# Substitutions in a minibinder against an Oscillibacter sigma factor

The target is a sigma-70 family RNA polymerase sigma factor from Oscillibacter.

Target sequence: MKTTWTEEEETRFESLYKIEYAGLLRYAKSTLQSHGLWHCSVSGRAEEVVQEMFTFAWEAREDLFSSKSPTGWLYRALYYKVLEALNEDRLWVKRMIQISEQDSAAPDGTLSLKVELLGIISTDDYLLLKRFYMDGFTYAELCEETNLKKSALAMRLKRIKERIQREYESQ

Starting minibinder: SSRRILDNARRVMRRLEAGERVSAEEFRAAHAAVARIPPDEFGDEVARVLPRLFVTYVLNTPP

All structures and binding outcomes here are computed, not measured.

## A47I and F54A

Together, A47I and F54A in binder helix 3 are predicted to be deleterious. Originally, Ala47 rests against target Met96 and Ile99, while Phe54 covers target Tyr126, Leu129, Lys130 and Met134. The mutant cannot be placed reliably, so crowding at one site and lost packing at the other are only possibilities.

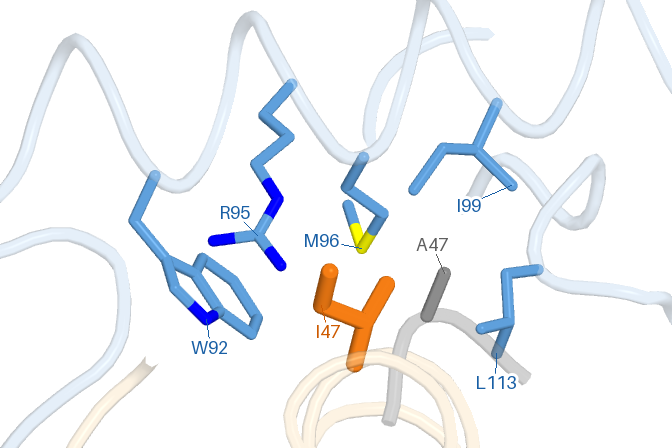
A47I near target Met96 and Ile99, with the old side chain gray, the new one orange and target residues blue. The close-ups each come from a single predicted structure, whose polar contacts are dashed; a bond that most other predictions lack is treated as absent in the text.

## H31F, A35L and T61M

Combining H31F, A35L and T61M gives a far poorer predicted binder than the start. Beforehand, His31 and Ala35 in helix 2 touch target Met134 and His39, respectively, and loop residue Thr61 meets target Tyr133 and Lys161. No dependable complex emerges, and the three effects cannot be separated.

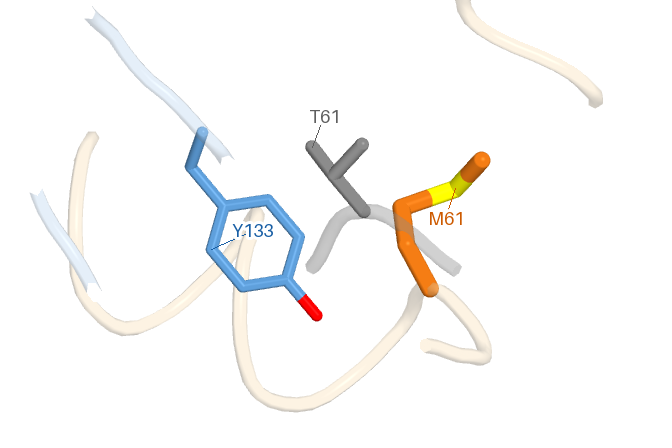
T61M beside target Tyr133.

## F54A

F54A alone is predicted to be damaging. The aromatic ring spanning target Tyr126, Leu129, Lys130 and Met134 becomes a methyl group touching only target Leu113. The binder shifts, and its Arg36 loses a salt bridge to target Glu48. New contacts from binder Leu50 and Pro51 apparently do not compensate.

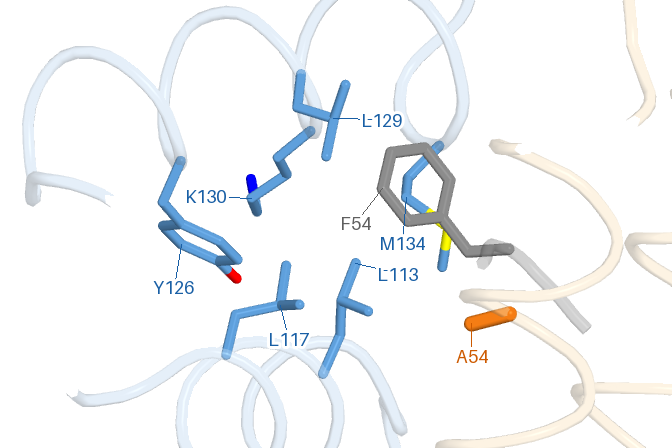
F54A among target Leu113, Tyr126, Leu129 and Met134.

## P39A

P39A is predicted to be neutral and is not kept. In a binder loop, Pro39 makes a backbone hydrogen bond to target Arg95, which alanine only grazes. Binder Arg28 also leaves target Met134, suggesting that neither interaction is essential here.

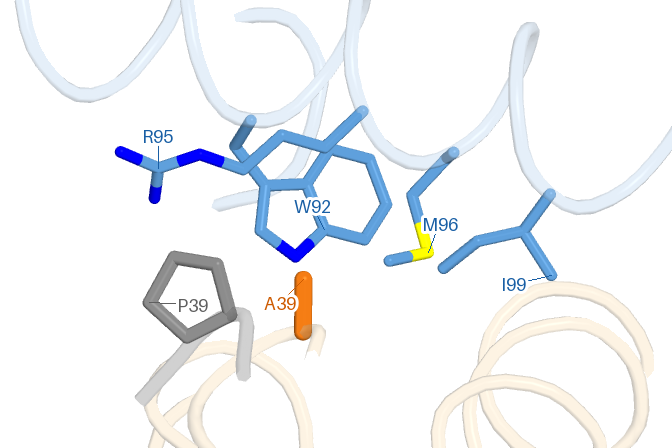
P39A near target Trp92 and Arg95.

## L59D

The L59D mutant is expected to be a much weaker binder. Leu59 in helix 3 lies against target Lys161, Ile164 and Gln165; with aspartate, the binder's placement is uncertain. Despite the nearby lysine, this site probably suits a nonpolar side chain better than a charge that is costly to bury.

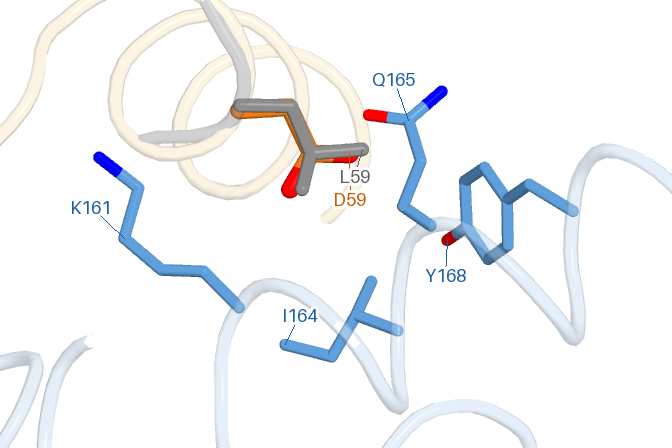
L59D overlaid on the earlier pose, near target Lys161, Ile164 and Gln165.

## V58T

V58T is predicted to be tolerated, without gain, so valine stays. Val58 in helix 3 contacts target Leu129, Tyr133 and Lys161. Threonine is more polar but similarly shaped, which may explain why it retains the packing against Tyr133 and a backbone hydrogen bond to Lys161.

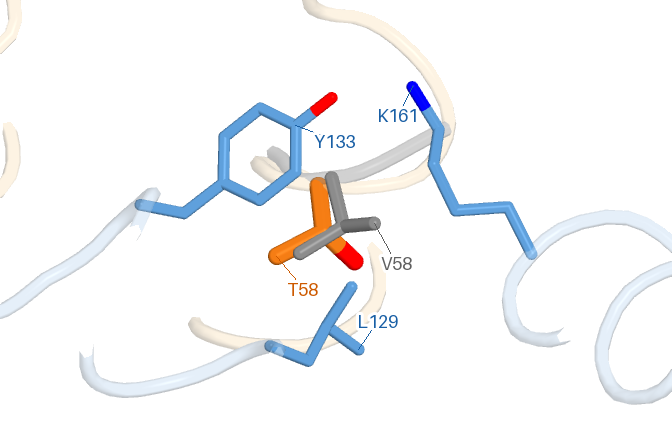
V58T with target Leu129, Tyr133 and Lys161.

## Y57N

Y57N yields a poorer predicted binder, leaving the start as the best design so far. Tyr57 in helix 3 leans on target Tyr133, which the shorter asparagine hardly reaches. Lost contact between the two aromatic residues is the likely cost.

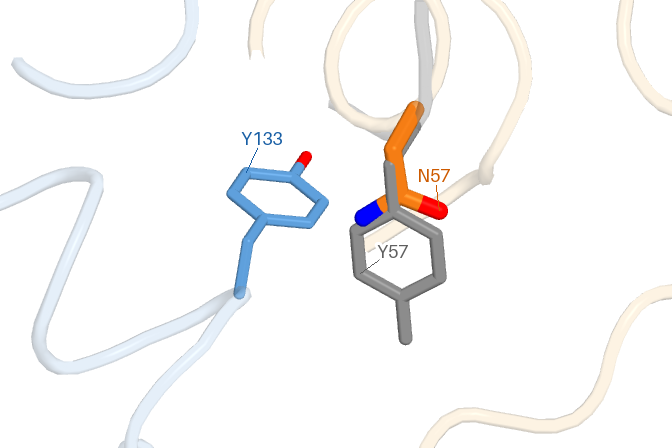
Y57N beside target Tyr133.

## H31F, F54A and N60H

H31F, F54A and N60H are jointly predicted to be beneficial, and all are carried forward. Where His31 touches only target Met134, the more hydrophobic Phe31 also reaches target Thr110 and Leu113. Binder Ala54 meets Leu113 too, while position 60 has no stable partner before or after. The binder repositions, losing its Arg36 salt bridge but bringing its Pro51 against target Glu116.

Because F54A alone is unfavorable, the gain requires at least one of its companions. Plausibly, Phe31 supplies packing that makes up for the ring removed at position 54.

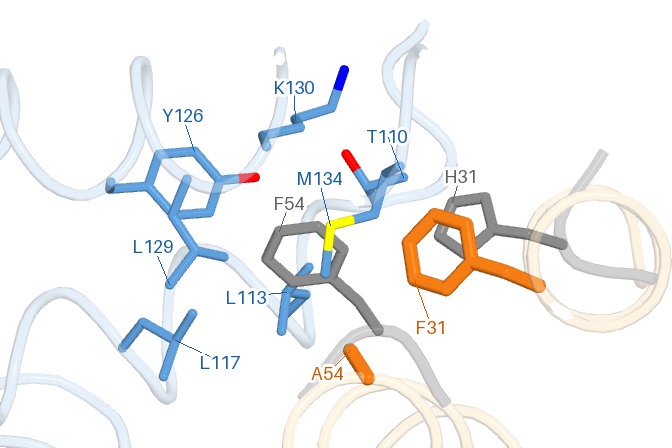
F54A and H31F with target Thr110, Leu113 and Met134.

## G43R and D44W

With G43R and D44W added in helix 3, the mutant is expected to be a stronger binder and becomes the best design so far. Neither original residue consistently touches the target, nor does Arg43. Trp44, however, lies against target Arg90 and Lys94. Its broad ring suits their long, positively charged side chains, making it the likelier contributor, although it is not tested alone.

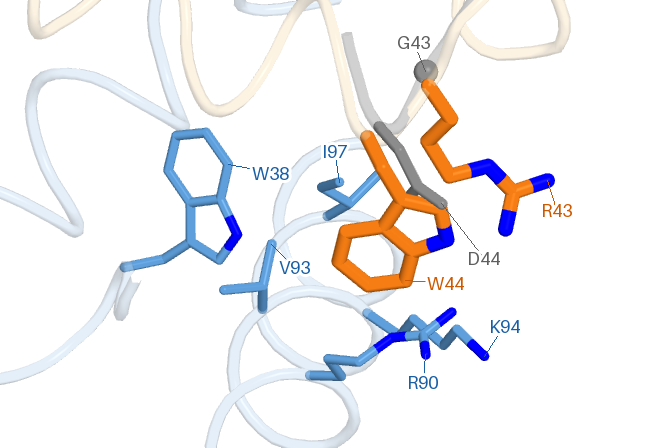
D44W and G43R with target Trp38, Arg90 and Lys94.

## V46A

V46A is predicted to be advantageous and joins the best design so far. Val46 in helix 3 merely brushes target Ser112, and alanine has no lasting contact. Binder Thr61 loses a backbone hydrogen bond to target Tyr133, and binder Pro63 loses packing against target Leu157. These contacts do not explain the gain.

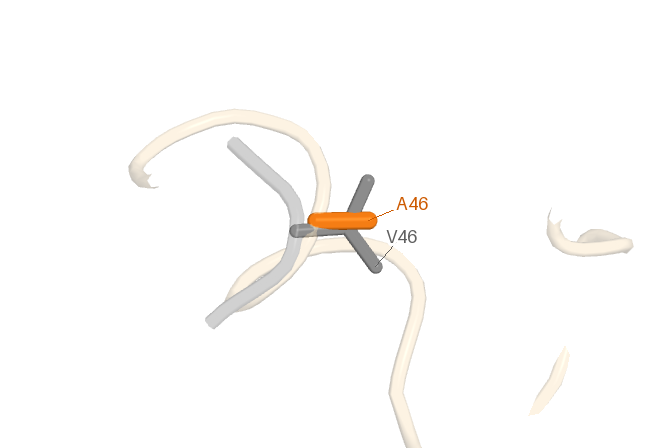
V46A, with no target residue close enough to draw.

## R48P

R48P is predicted to be strongly deleterious. Binder Arg48 rests on target Trp38, though close to the like charge of target Arg90. Proline removes that possible repulsion but also the packing, and the binder shifts, its Ala47 and Pro51 losing their hold on target Ser112. Lacking a backbone amide hydrogen, proline may also distort helix 3.

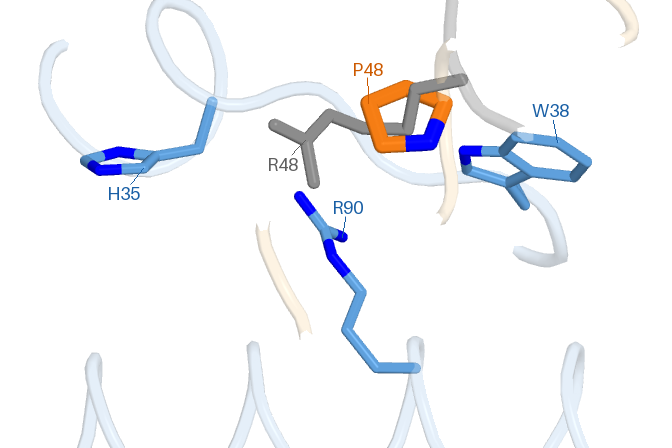
R48P near target His35, Trp38 and Arg90.

## F31V, R52Q and P63Y

A far poorer predicted binder results from F31V, R52Q and P63Y. Val31 keeps target Met134 but loses Thr110 and Leu113, while binder position 52 has no regular contact either way. The terminal Tyr63 engages target Leu157, Lys158 and Lys161, where proline only skims the surface, but binder Leu59 leaves target Ile164. The lost hydrophobic packing may outweigh the gains at the tail.

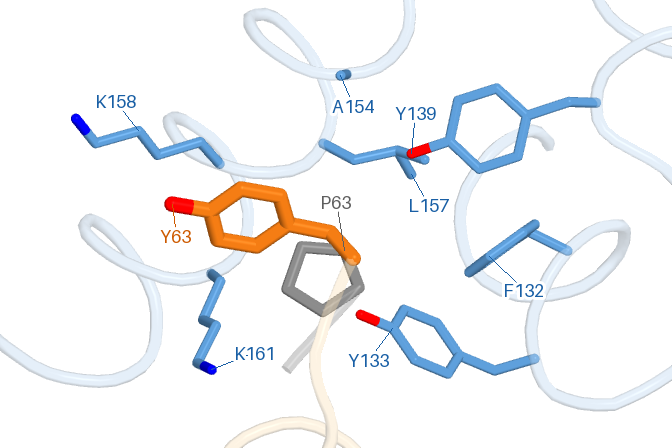
P63Y near target Leu157, Lys158 and Lys161.

## R52H and V58A

Pairing R52H with V58A is predicted to be highly damaging. Binder position 52 still has no steady partner. Val58 sits against target Leu129, Tyr133 and Lys161, whereas Ala58 ends up at target Tyr75 and Arg76 as the binder moves. Valine's bulk may help anchor this end of helix 3, consistent with the earlier tolerance of threonine.

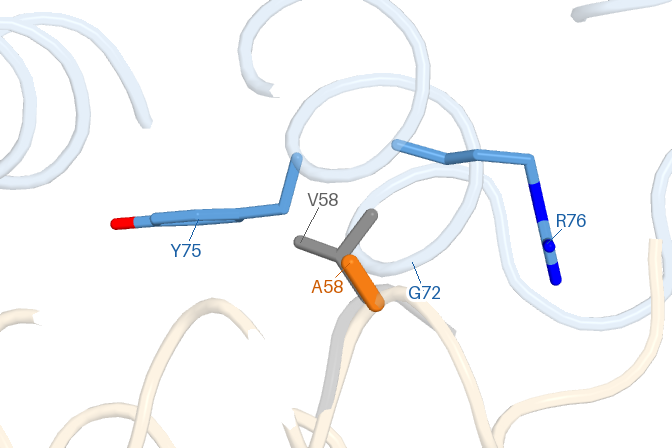
V58A near target Tyr75 and Arg76, with the old binder overlaid on the new pose.

## A47I, L50I and L59E

The mutant carrying A47I, L50I and L59E is expected to bind much more weakly. In the best design so far, Ala47 touches target Trp38 and forms a backbone hydrogen bond to target Ser112, Leu50 meets target Thr110, and Leu59 meets target Ile164 and Gln165. The mutant has no reliable placement. Glutamate may share aspartate's problem at position 59, though the isoleucines could also contribute.

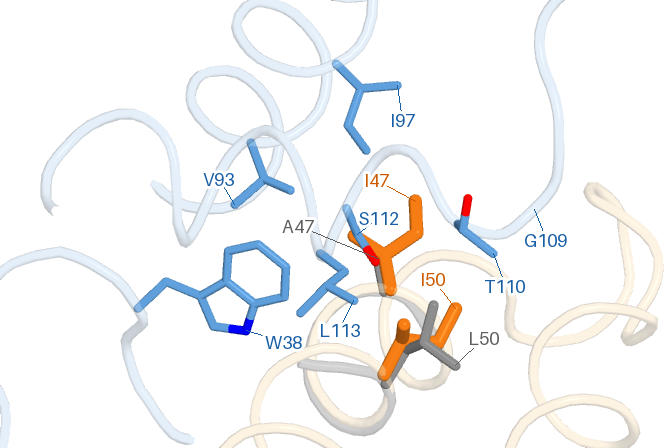
L50I and A47I overlaid on the earlier pose, near target Trp38, Thr110 and Ser112.

## F42L and A54F

F42L with the reversion A54F is predicted to be deleterious. Binder position 42 has no persistent target contact in either form. The restored Phe54 reaches beyond target Leu113 to Leu117, Leu129 and Met134, but binder Val58 loses Leu129 and binder Arg28 loses target Gly136. The ring may compete for space with binder Phe31, or F42L may disturb the fold.

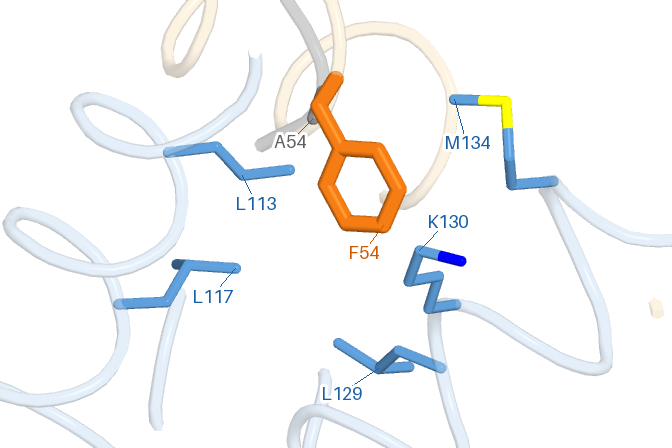
A54F among target Leu113, Leu117, Leu129 and Met134.

## A35T and P62V

A35T and P62V make a much poorer predicted binder. Ala35 in helix 2 sits against target Gly109, while loop residue Pro62 lightly contacts target Tyr133 and Lys161. The new arrangement is uncertain; threonine might crowd the close approach to glycine, or valine might loosen the tail.

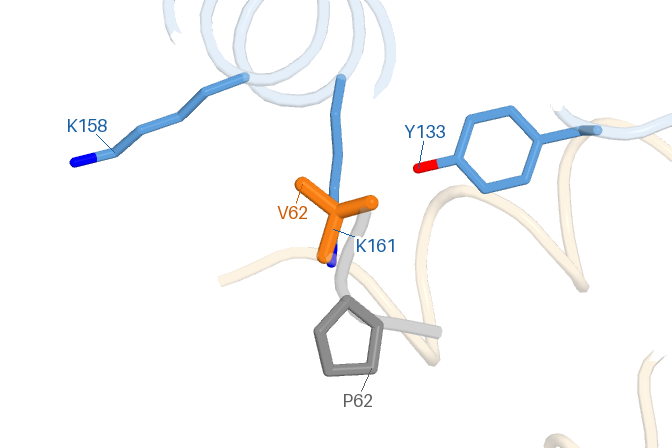
P62V overlaid on the earlier pose, near target Tyr133 and Lys161.

## A47P and P62Y

A47P plus P62Y is predicted to be severely damaging. No trustworthy pose shows what replaces binder Ala47's contacts with target Trp38 and Ser112, or binder Pro62's glancing contacts. Proline could disrupt helix 3 where its backbone bonds to Ser112, but the tyrosine's effect is not separable.

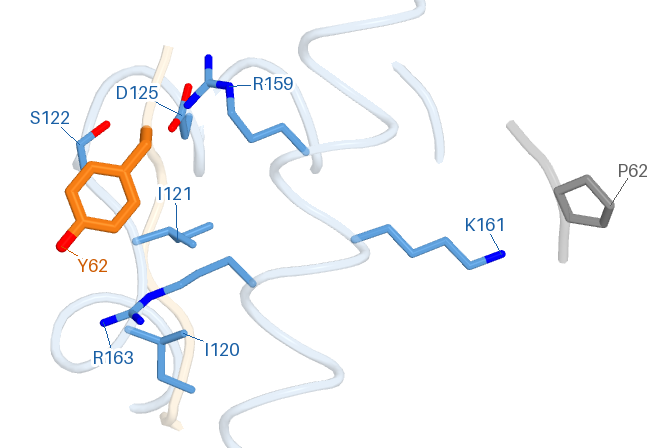
P62Y with target Asp125, Arg159 and Lys161.

## L50M

With L50M, the design is expected to be a weaker binder. Leu50 in helix 3 touches target Thr110, and methionine adds target Gly109 and Leu113. The wider contact does not explain the decline, although ordering a more flexible side chain may carry a cost.

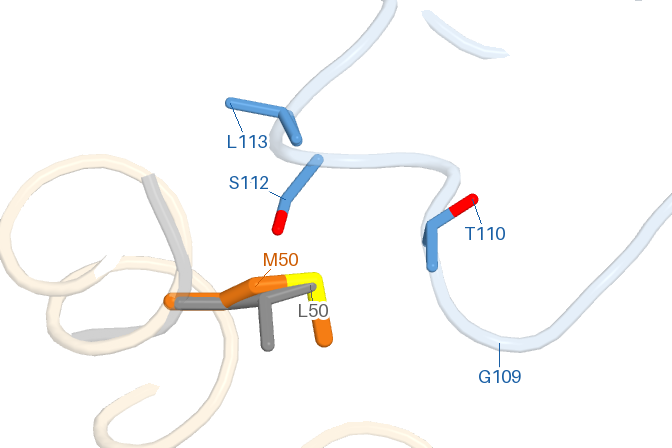
L50M near target Gly109, Thr110 and Leu113, with the old binder overlaid on the new pose.

## A47F, R48W and Y57I

A47F, R48W and Y57I together are predicted to be very deleterious. Binder Ala47 and Arg48 share target Trp38 beforehand, and binder Tyr57 meets target Tyr133. The mutant cannot be positioned with confidence. Two large rings may crowd Trp38, while isoleucine gives up an aromatic partner for Tyr133.

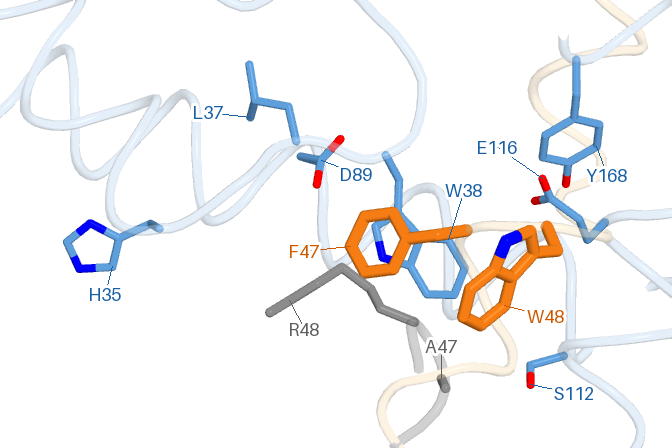
R48W and A47F overlaid on the earlier pose, near target His35, Trp38 and Ser112.

## The best design and what the predictions favor

The best design overall carries H31F, G43R, D44W, V46A, F54A and N60H. It is a far better predicted binder than the start, with a confidently modelled interface.

Final sequence: SSRRILDNARRVMRRLEAGERVSAEEFRAAFAAVARIPPDEFRWEAARVLPRLAVTYVLHTPP

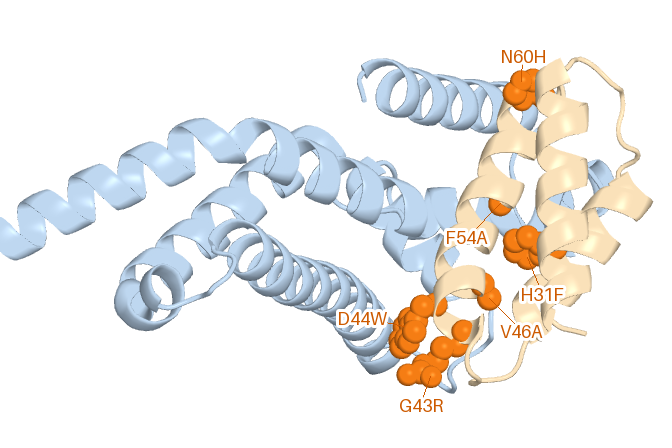
The final complex, with the target pale blue, the binder pale orange and substituted side chains as orange spheres.

The predictions favor largely nonpolar packing from binder helices 2 and 3. Phe31 covers target Thr110, Leu113 and Met134, and is favored alongside a small Ala54. Trp44, introduced with Arg43, offers a broad ring to target Lys94, and Arg48 lies on target Trp38. Farther along the binder, the preferences are leucine at 50, an aromatic ring at 57 against target Tyr133, a valine-sized residue at 58, and leucine at 59 against target Ile164 and Gln165.

The predictions disfavor acidic residues at binder position 59, proline at 48 and a short polar residue at 57. Alanine appears safest at 35 and 47, although replacements there occur only in combinations. Extra contacts alone are a poor guide: Met50 touches more of the target yet is disfavored, while Ala46 touches less and is favored.